Side-chain replacements in a minibinder against a DUF5675 domain-containing protein

The site on the target, a DUF5675 domain-containing protein from Prevotellaceae, poses a problem of mixed chemistry. Its strands expose aliphatic and aromatic side chains beside polar loops and a helix bearing a lysine, so a binder has to cover nonpolar surface without leaving polar groups buried and unpaired. Nothing here is measured: all structures and outcomes are predicted.

Target sequence: MELILKRIAKKKDYTIGHLFLRENGGTEVRGCENSSSQESRTAESNLVPPASIEAAPRTPAPSDRYICDTLEPTWRDYAHGGRKIKGCSAIPEGRYAVVISYSPRFKQWLPILLGVPNFSGIRIHAGNTVKDTEGCILVGENREVGKVLDSRKWVNALKHKIVAAKDRGEPVWINVK

Starting minibinder, 73 residues: NMDYDKPFEYVDKKANKLLKYGTKKDIKEFDKYLSRLEKILKRELKKEKDKMNRRKIIYIIDAVQMYKEMLKQ

Here is the predicted structure of the unmutated complex.
């Protein structure tokens, strides 16, 4: 399973992105004869968010399925002398392994990114503004300036996809661009 | 309940140091440690009856396997 985070709008105090699922990894049928069922098409993961108000069109590649919008702290150009400012910096670009772990802070099982340089405890979790993150990736619908809405809905939808992949024994990666 | 965040922090911090500064020998020794940890966790999973504790163990095994994959790069 390959997730793609494209950072589309880099603002002074926050970063808006688009989250995609690479379809070649997520759409294959395992020989199920009932794959034509309309109920499975309308179940949980078929949510379609509104277009982001702060970013360009979200479907640049035919193989990538748009999931939702993201919100992170201020982007830093680490490759060109940018420095981490504690509590208000987005994570470096890179390809990170994703697993599920229990968060005592949030009292729930959440996605966590592994091996993020100079950051620890980087999760995908619910929140609406940059006040809700110190480097974690918030997910939702960018329908208001500097915000993502319906964040809990989109965390649950994403978590369901990740758990399903893990139950199949598939590794999960997020490519932060 | 068990605090899984501290084991993740330790292993994650060590994996980051080894990816940046580690020798091939250090990486190989840490991979052996992760393989022993995986084996222990699989044994604990066989004994565990509680659904929630089983899920915790399964996710730690997954994390250990992903760290092993990261170290191959």
């Amino acid at each position: 399973m390959e997730l793609i985070l494209k950072r589309i709008a880099k603002k002074k105090d926050y970063t808006i992105g688009h989250l995609f699922l690479r379809e070649n990894g997520g759409t294959e049928v395992r020989g199920c004869e009932n794959s034509s069922s309309q109920e499975s098409r309308t179940a949980e993961s078929n949510l379609v968010p509104p277009a982001s108000i702060e970013a360009a069109p979200r479907t640049p590649a035919p193989s990538d399925r748009y999931i939702c919008d993201t919100l992170e702290p201020t982007w830093r150009d680490y490759a060109h002398g940018g420095r981490k400012i504690k509590g208000c910096s987005a994570i470096p670009e890179g390809r990170y392994a994703v697993v599920i772990s229990y968060s005592p802070r949030f009292k729930q099982w959440l996605p966590i990114l592994l091996g993020v340089p100079n950051f620890s405890g980087i999760r995908i979790h619910a929140g609406n503004t940059v006040k809700d993150t110190e480097g974690c990736i918030l997910v939702g619908e960018n329908r208001e300036v500097g915000k993502v809405l319906d964040s809990r809905k989109w965390v649950n939808a994403l978590k369901h996809k990740i758990v399903a992949a893990k139950d199949r024994g598939e590794p999960v990666w997020i490519n932060v661009k | 309940n068990m605090d899984y965040d501290k084991p993740f922090e330790y292993v994650d911090k060590k994996a980051n140091k080894l990816l940046k500064y580690g020798t091939k020998k250090d990486i190989k020794e840490f991979d052996k440690y992760l393989s022993r940890l995986e084996k222990i966790l699989k044994r604990e999973l066989k004994k565990e009856k509680d659904k929630m504790n089983r899920r915790k163990i399964i996710y730690i095994i997954d994390a250990v396997q992903m760290y092993k994959e990261m170290l191959k790069q």

The starting binder meets the site through helices 1 and 3. Each step makes one or more replacements in the parent, meaning the best design so far, and compares the variant with it.

Step 1. Computed against the parent, Y59R/D62K is strongly negative for binding. In the parent, binder Tyr59 rests on target Ile100 and Trp109, and binder Asp62 forms a salt bridge with target Lys166. The variant cannot be placed reliably on the target. Putting positive charges near Lys166 plausibly turns attraction into repulsion, although the share of each replacement is unknown. The parent is kept.

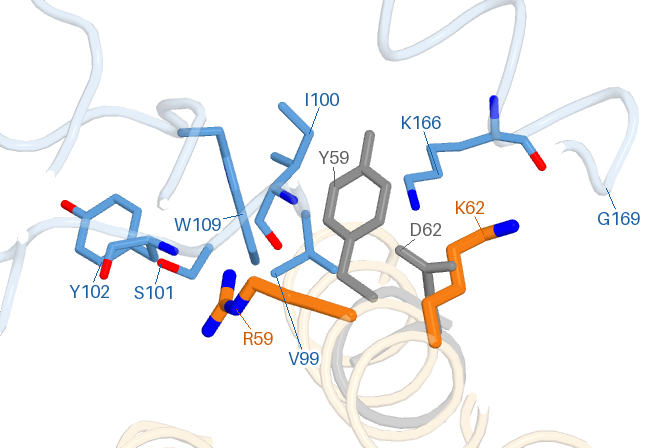
Y59R/D62K laid onto the parent's pose near target Ile100, Trp109 and Lys166, with old side chains in gray, new ones in orange and target residues in blue. The close-ups each come from a single predicted structure, whose polar contacts are dashed; only those that persist from model to model count as bonds in the text.

Step 2. Once D3T/D12F is in the sequence, predicted affinity is essentially unchanged. Binder Asp3, in a loop, has no stable partner, whereas Thr3 hydrogen-bonds to target Ser101. In helix 1, Asp12 only grazes target Leu114 and Gly115, and Phe12 finds no lasting contact for its ring. The new hydrogen bond brings no net benefit in this pair, which is set aside.

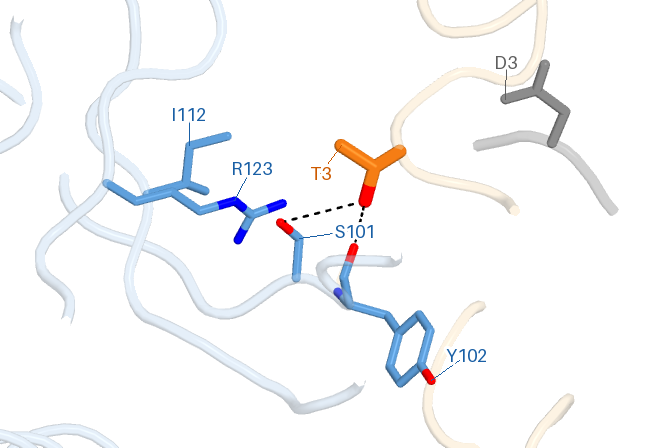
D3T near target Ser101, Tyr102, Ile112 and Arg123, with the parent laid onto the new pose.

Step 3. In the modelling, D5E appears to be neutral. The extra methylene lets this helix 1 residue lie against target Tyr102, which the aspartate only brushes. That contact seems too minor to matter, and the parent stands.

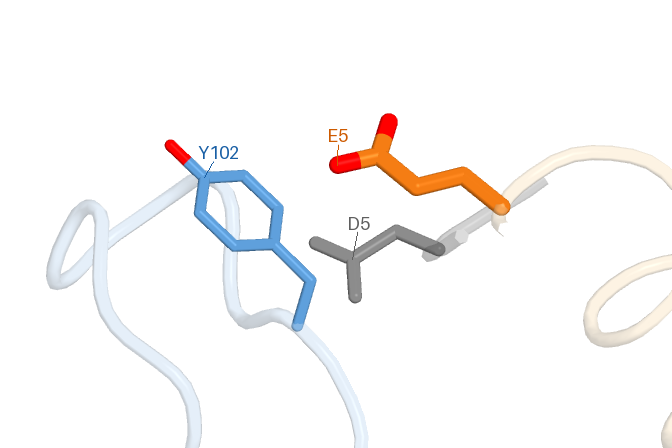
D5E beside target Tyr102, with the parent laid onto the new pose.

Step 4. The D5E/Y59T variant is predicted to bind about as strongly as the parent. Binder Glu5 only skims target Tyr102 and Pro104. Binder Thr59 exchanges the tyrosine's packing on target Ile100 and Trp109 for a hydrogen bond to the Ile100 backbone and contact with Ser101. Contact with target Val99 also passes from binder Ala63 to Asp62. These gains and losses may cancel, and neither replacement is kept.

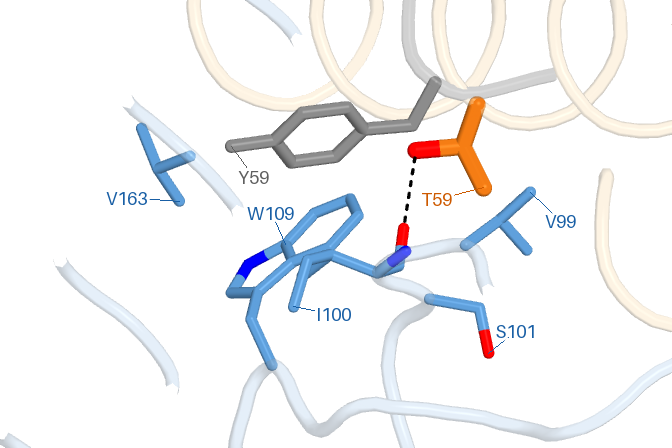
Y59T with target Val99, Ile100, Ser101 and Trp109.

Step 5. For M52V, the computed call is no difference. Binder Met52, in helix 3, leans on target Trp109, while the shorter valine makes no lasting contact. The methionine's packing therefore looks dispensable here, and the parent remains.

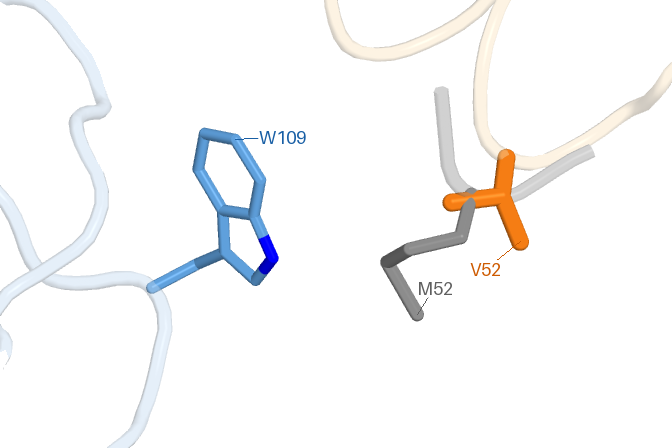
M52V and target Trp109.

Step 6. Per the model, F8V/D62N probably impairs recognition of the target severely. In the parent, binder Phe8 covers target Val99 and Ser101, and binder Asp62 pairs with target Lys166; the variant has no dependable bound arrangement. Valine offers less surface than the ring and asparagine lacks the charge for a salt bridge, so either could be responsible. Both are dropped.

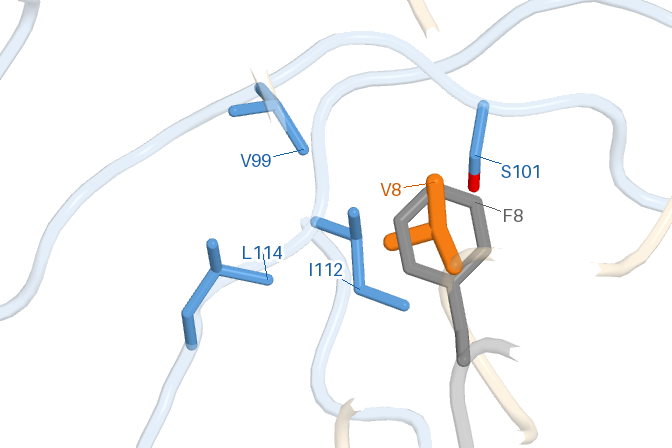
F8V with target Val99, Ser101, Ile112 and Leu114.

Step 7. Computed against the parent, T23K is flat for binding. Neither threonine nor lysine engages the target from this binder loop, which probably explains why the added charge is tolerated. The parent is unchanged.

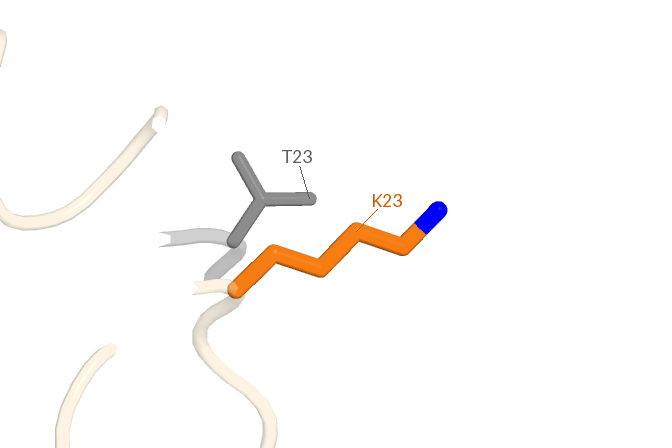
T23K, with no target residue close enough to be drawn.

Step 8. Once P7I/D12E is in the sequence, predicted affinity is much higher. Binder position 7 has no stable target contact before or after. At position 12, a glancing contact shifts from target Leu114 and Gly115 to Ile112 and Gly121. These contacts do not explain so large a gain. Removing proline may steady helix 1, or the longer acid may suit the target loop, but neither replacement is tested alone. This variant becomes the parent.

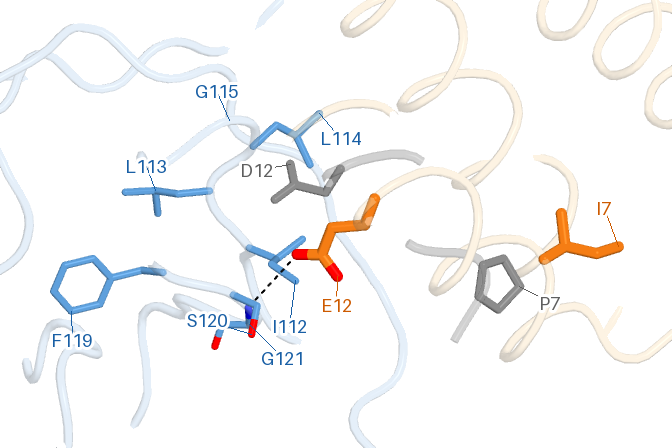
P7I/D12E with target Ile112, Leu114, Gly115, Ser120 and Gly121.

Step 9. The M52V/M66Q variant is expected to bind about as strongly as its parent. Binder Val52 retains only a faint touch on target Trp109. Binder Gln66 keeps the methionine's packing on target Ala97 and Pro171 and loses Trp173, but hydrogen-bonds to Lys166 and the Val172 backbone. A flexible polar side chain thus seems acceptable here when its amide finds partners. The pair is not carried forward.

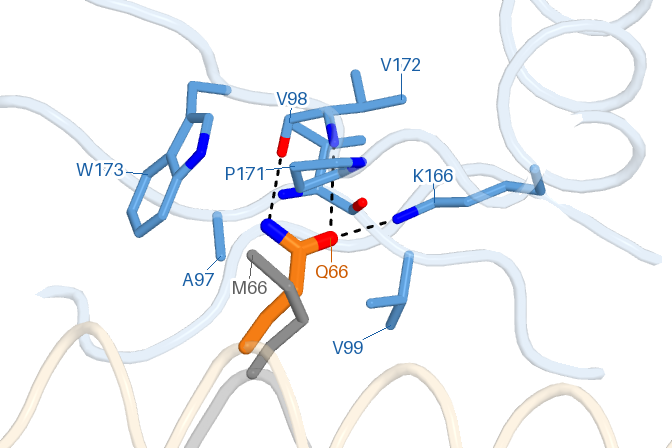
M66Q with target Ala97, Lys166, Pro171, Val172 and Trp173.

Step 10. For Y59S, the computed call is better. Serine gives up the ring's contacts with target Ile100 and Trp109 and hydrogen-bonds to the Ile100 backbone. Binder Glu12 now meets target Ser120, and binder Asn16 touches target Gly115 and bonds to the Phe119 backbone. Binder Lys20 loses its bond to target Asn118, and binder Ala63 leaves target Val99. Threonine makes the same Ile100 bond without a gain in step 4, albeit in another background, so serine's smaller size may be what lets the helices settle. Y59S joins the parent.

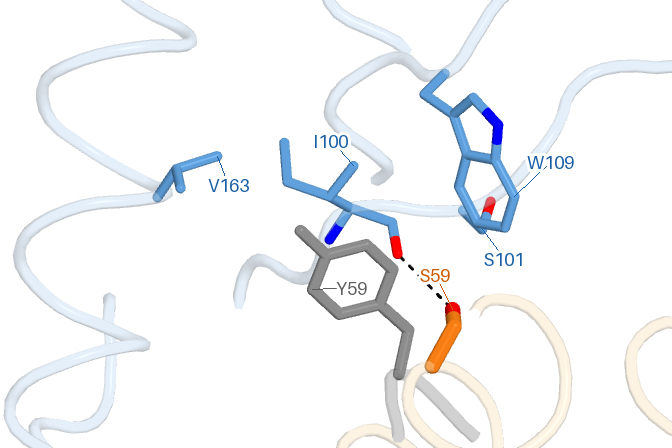
Y59S with target Ile100, Ser101, Trp109 and Val163.

Step 11. In the modelling, L18V/E69I appears to boost binding. Binder position 18 stays out of the interface. In helix 3, Ile69 lies against target Trp173, where glutamate has no lasting contact. Binder Lys20 also regains its hydrogen bond to target Asn118, while binder Asn16 loses its packing on target Gly115. Nonpolar cover for the indole ring is the likelier cause, though an effect of Val18 cannot be excluded. Both replacements are carried forward.

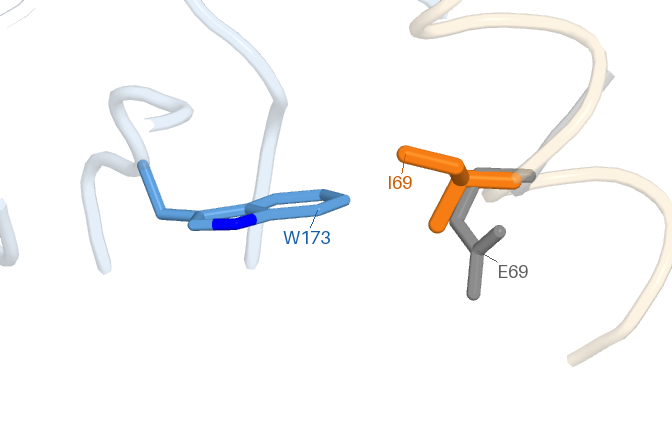
E69I and target Trp173.

Step 12. Per the model, Y21L/R55K probably leaves recognition of the target intact. Binder Lys55 rests on target Trp109 as arginine does, consistent with both being long and cationic. Binder Leu21 loses the tyrosine's slight touch on target Asn118, and binder Glu12 and Lys20 no longer pack against target Ser120 and Asn118, respectively. These losses seem to cost little, and the parent stands.

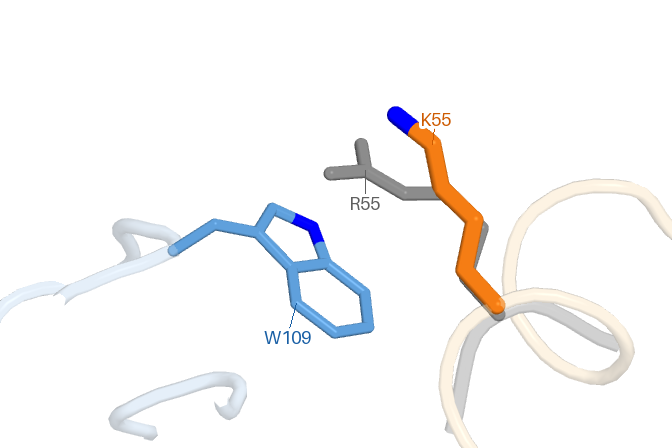
R55K and target Trp109.

Step 13. Computed against the parent, M66H is negative for binding. Binder Met66 spans target Ala97, Pro171 and Trp173, whereas histidine keeps only Ala97. The rigid ring presumably follows this surface less well, and it lacks the compensating hydrogen bonds seen with glutamine. Methionine stays.

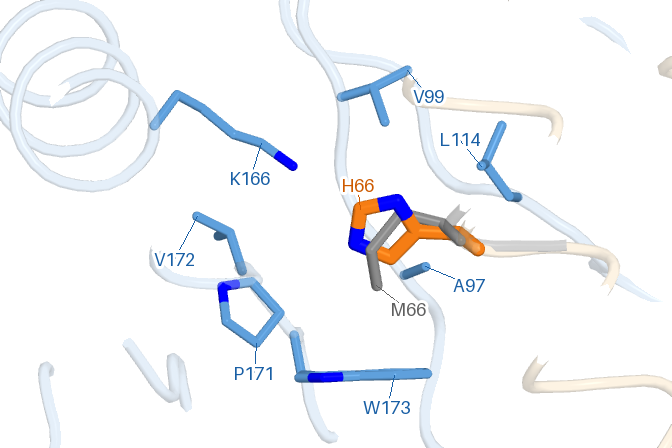
M66H with target Ala97, Pro171 and Trp173.

Step 14. Once F8G/M52K is in the sequence, predicted affinity is much lower. Glycine abandons the contacts of binder Phe8 with target Val99, Ser101 and Ile112, and lysine those of binder Met52 with target Tyr102 and Trp109. Binder Asn16, Lys20 and Lys56 also lose contacts. Since position 52 tolerates valine, suspicion falls on the missing ring and on glycine's tendency to loosen helices, although the new charge may contribute. The parent is retained.

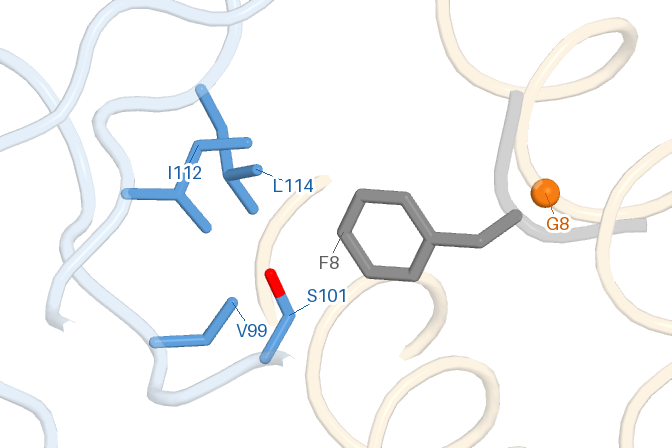
F8G with target Val99, Ser101, Ile112 and Leu114.

Step 15. For D62Y/M66D, the computed call is far worse. Binder Tyr62 only grazes target Val99 and Lys166, forfeiting the aspartate's packing and salt bridge. Binder Asp66 pairs with target Lys166 instead and still touches Ala97, but leaves Pro171 and Trp173. A relocated salt bridge apparently cannot make up for these combined losses, and the variant is discarded.

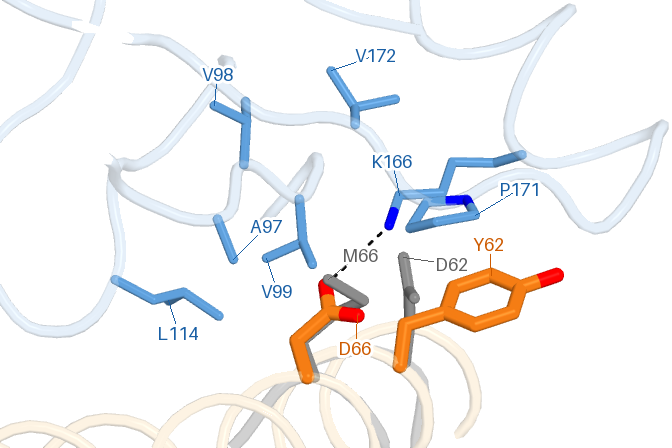
D62Y/M66D with target Ala97, Val99, Lys166 and Pro171.

Step 16. The N16Y variant is predicted to bind less strongly. Binder Asn16 hydrogen-bonds to the backbone of target Gly115 and Phe119. Tyrosine instead lies on target Pro117 and Asn118 and bonds to the latter, while binder Glu12 and Lys20 lose their packing on the same loop. The compact amide probably matches the loop's backbone in a way the bulky ring cannot. Asparagine stays.

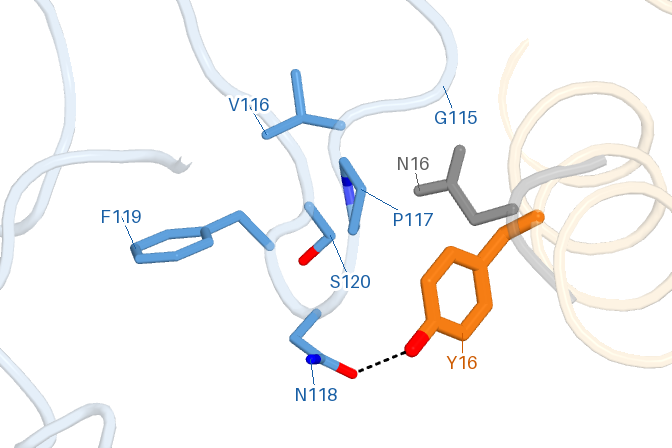
N16Y with the target loop from Gly115 to Ser120.

Step 17. In the modelling, F8L/S59R appears to compromise binding severely. Binder Leu8 merely brushes target Ser101, where phenylalanine covers Val99, Ser101 and Ile112. Binder Arg59 lies on target Ile100 and Trp109 but loses the serine's backbone hydrogen bond. Binder Asn16 also loses its bond to target Phe119, and binder Lys20 its packing on target Asn118. Less bulk at position 8, more bulk and charge at 59, or both may unseat the binder. Neither is kept.

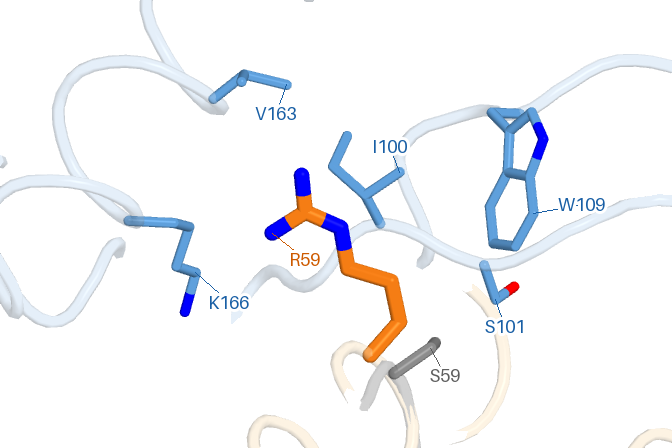
S59R with target Ile100, Ser101, Trp109 and Lys166.

Step 18. Per the model, K56I probably impairs recognition of the target. Binder Lys56 reaches target Tyr102 and Trp109, whereas isoleucine reaches only Trp109. Binder Phe8 also slips off target Val99 and Ser101, and binder Lys20 stops packing against target Asn118. The shorter, branched side chain may shift the whole binder, suggesting that reach matters more here than hydrophobicity. The parent is kept.

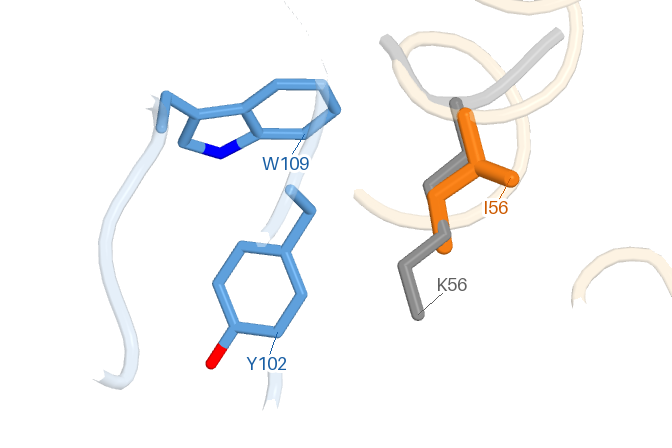
K56I with target Tyr102 and Trp109.

The best design overall is that of step 11, which carries P7I/D12E/L18V/Y59S/E69I. It is predicted to bind far better than the start, and its interface is modelled with confidence.

Final sequence: NMDYDKIFEYVEKKANKVLKYGTKKDIKEFDKYLSRLEKILKRELKKEKDKMNRRKIISIIDAVQMYKIMLKQ

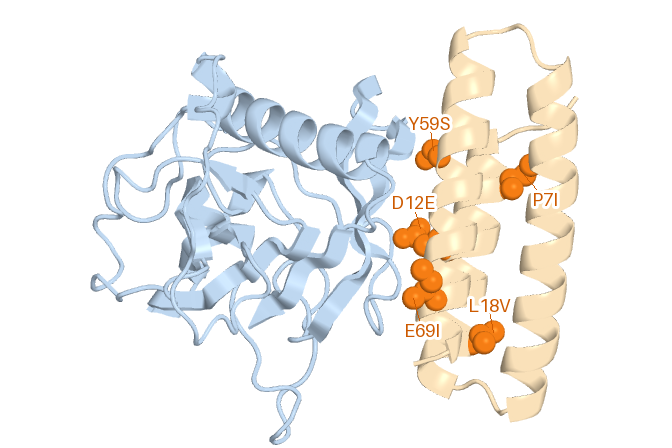
The whole final complex, with the target in pale blue, the binder in pale orange and side chains that differ from the start as orange spheres.

On binder helix 1, the predictions favor an aromatic Phe8 over target Val99, Ser101 and Ile112, followed by polar side chains along the target loop. Binder Glu12 and Asn16 bond to that loop's backbone, and binder Lys20 to target Asn118. The benefit of Glu12 is seen only together with Ile7, which lies outside the interface.

On helix 3, they favor a long Lys56 against target Tyr102 and Trp109, a small Ser59 bonded to the backbone of target Ile100, and an acidic Asp62 opposite target Lys166. Flexible Met66 and nonpolar Ile69, the latter introduced along with Val18, join binder Tyr67 and Met70 in covering the target patch of Ala97, Leu114, Pro171 and Trp173. Binder positions 52 and 55 appear more permissive, and glutamine is tolerated at 66.

The predictions argue directly against binder Tyr16, Ile56 and His66. On the evidence of paired replacements only, they also argue against shrinking Phe8, removing the acid at position 62, and placing arginine at 59 or aspartate at 66.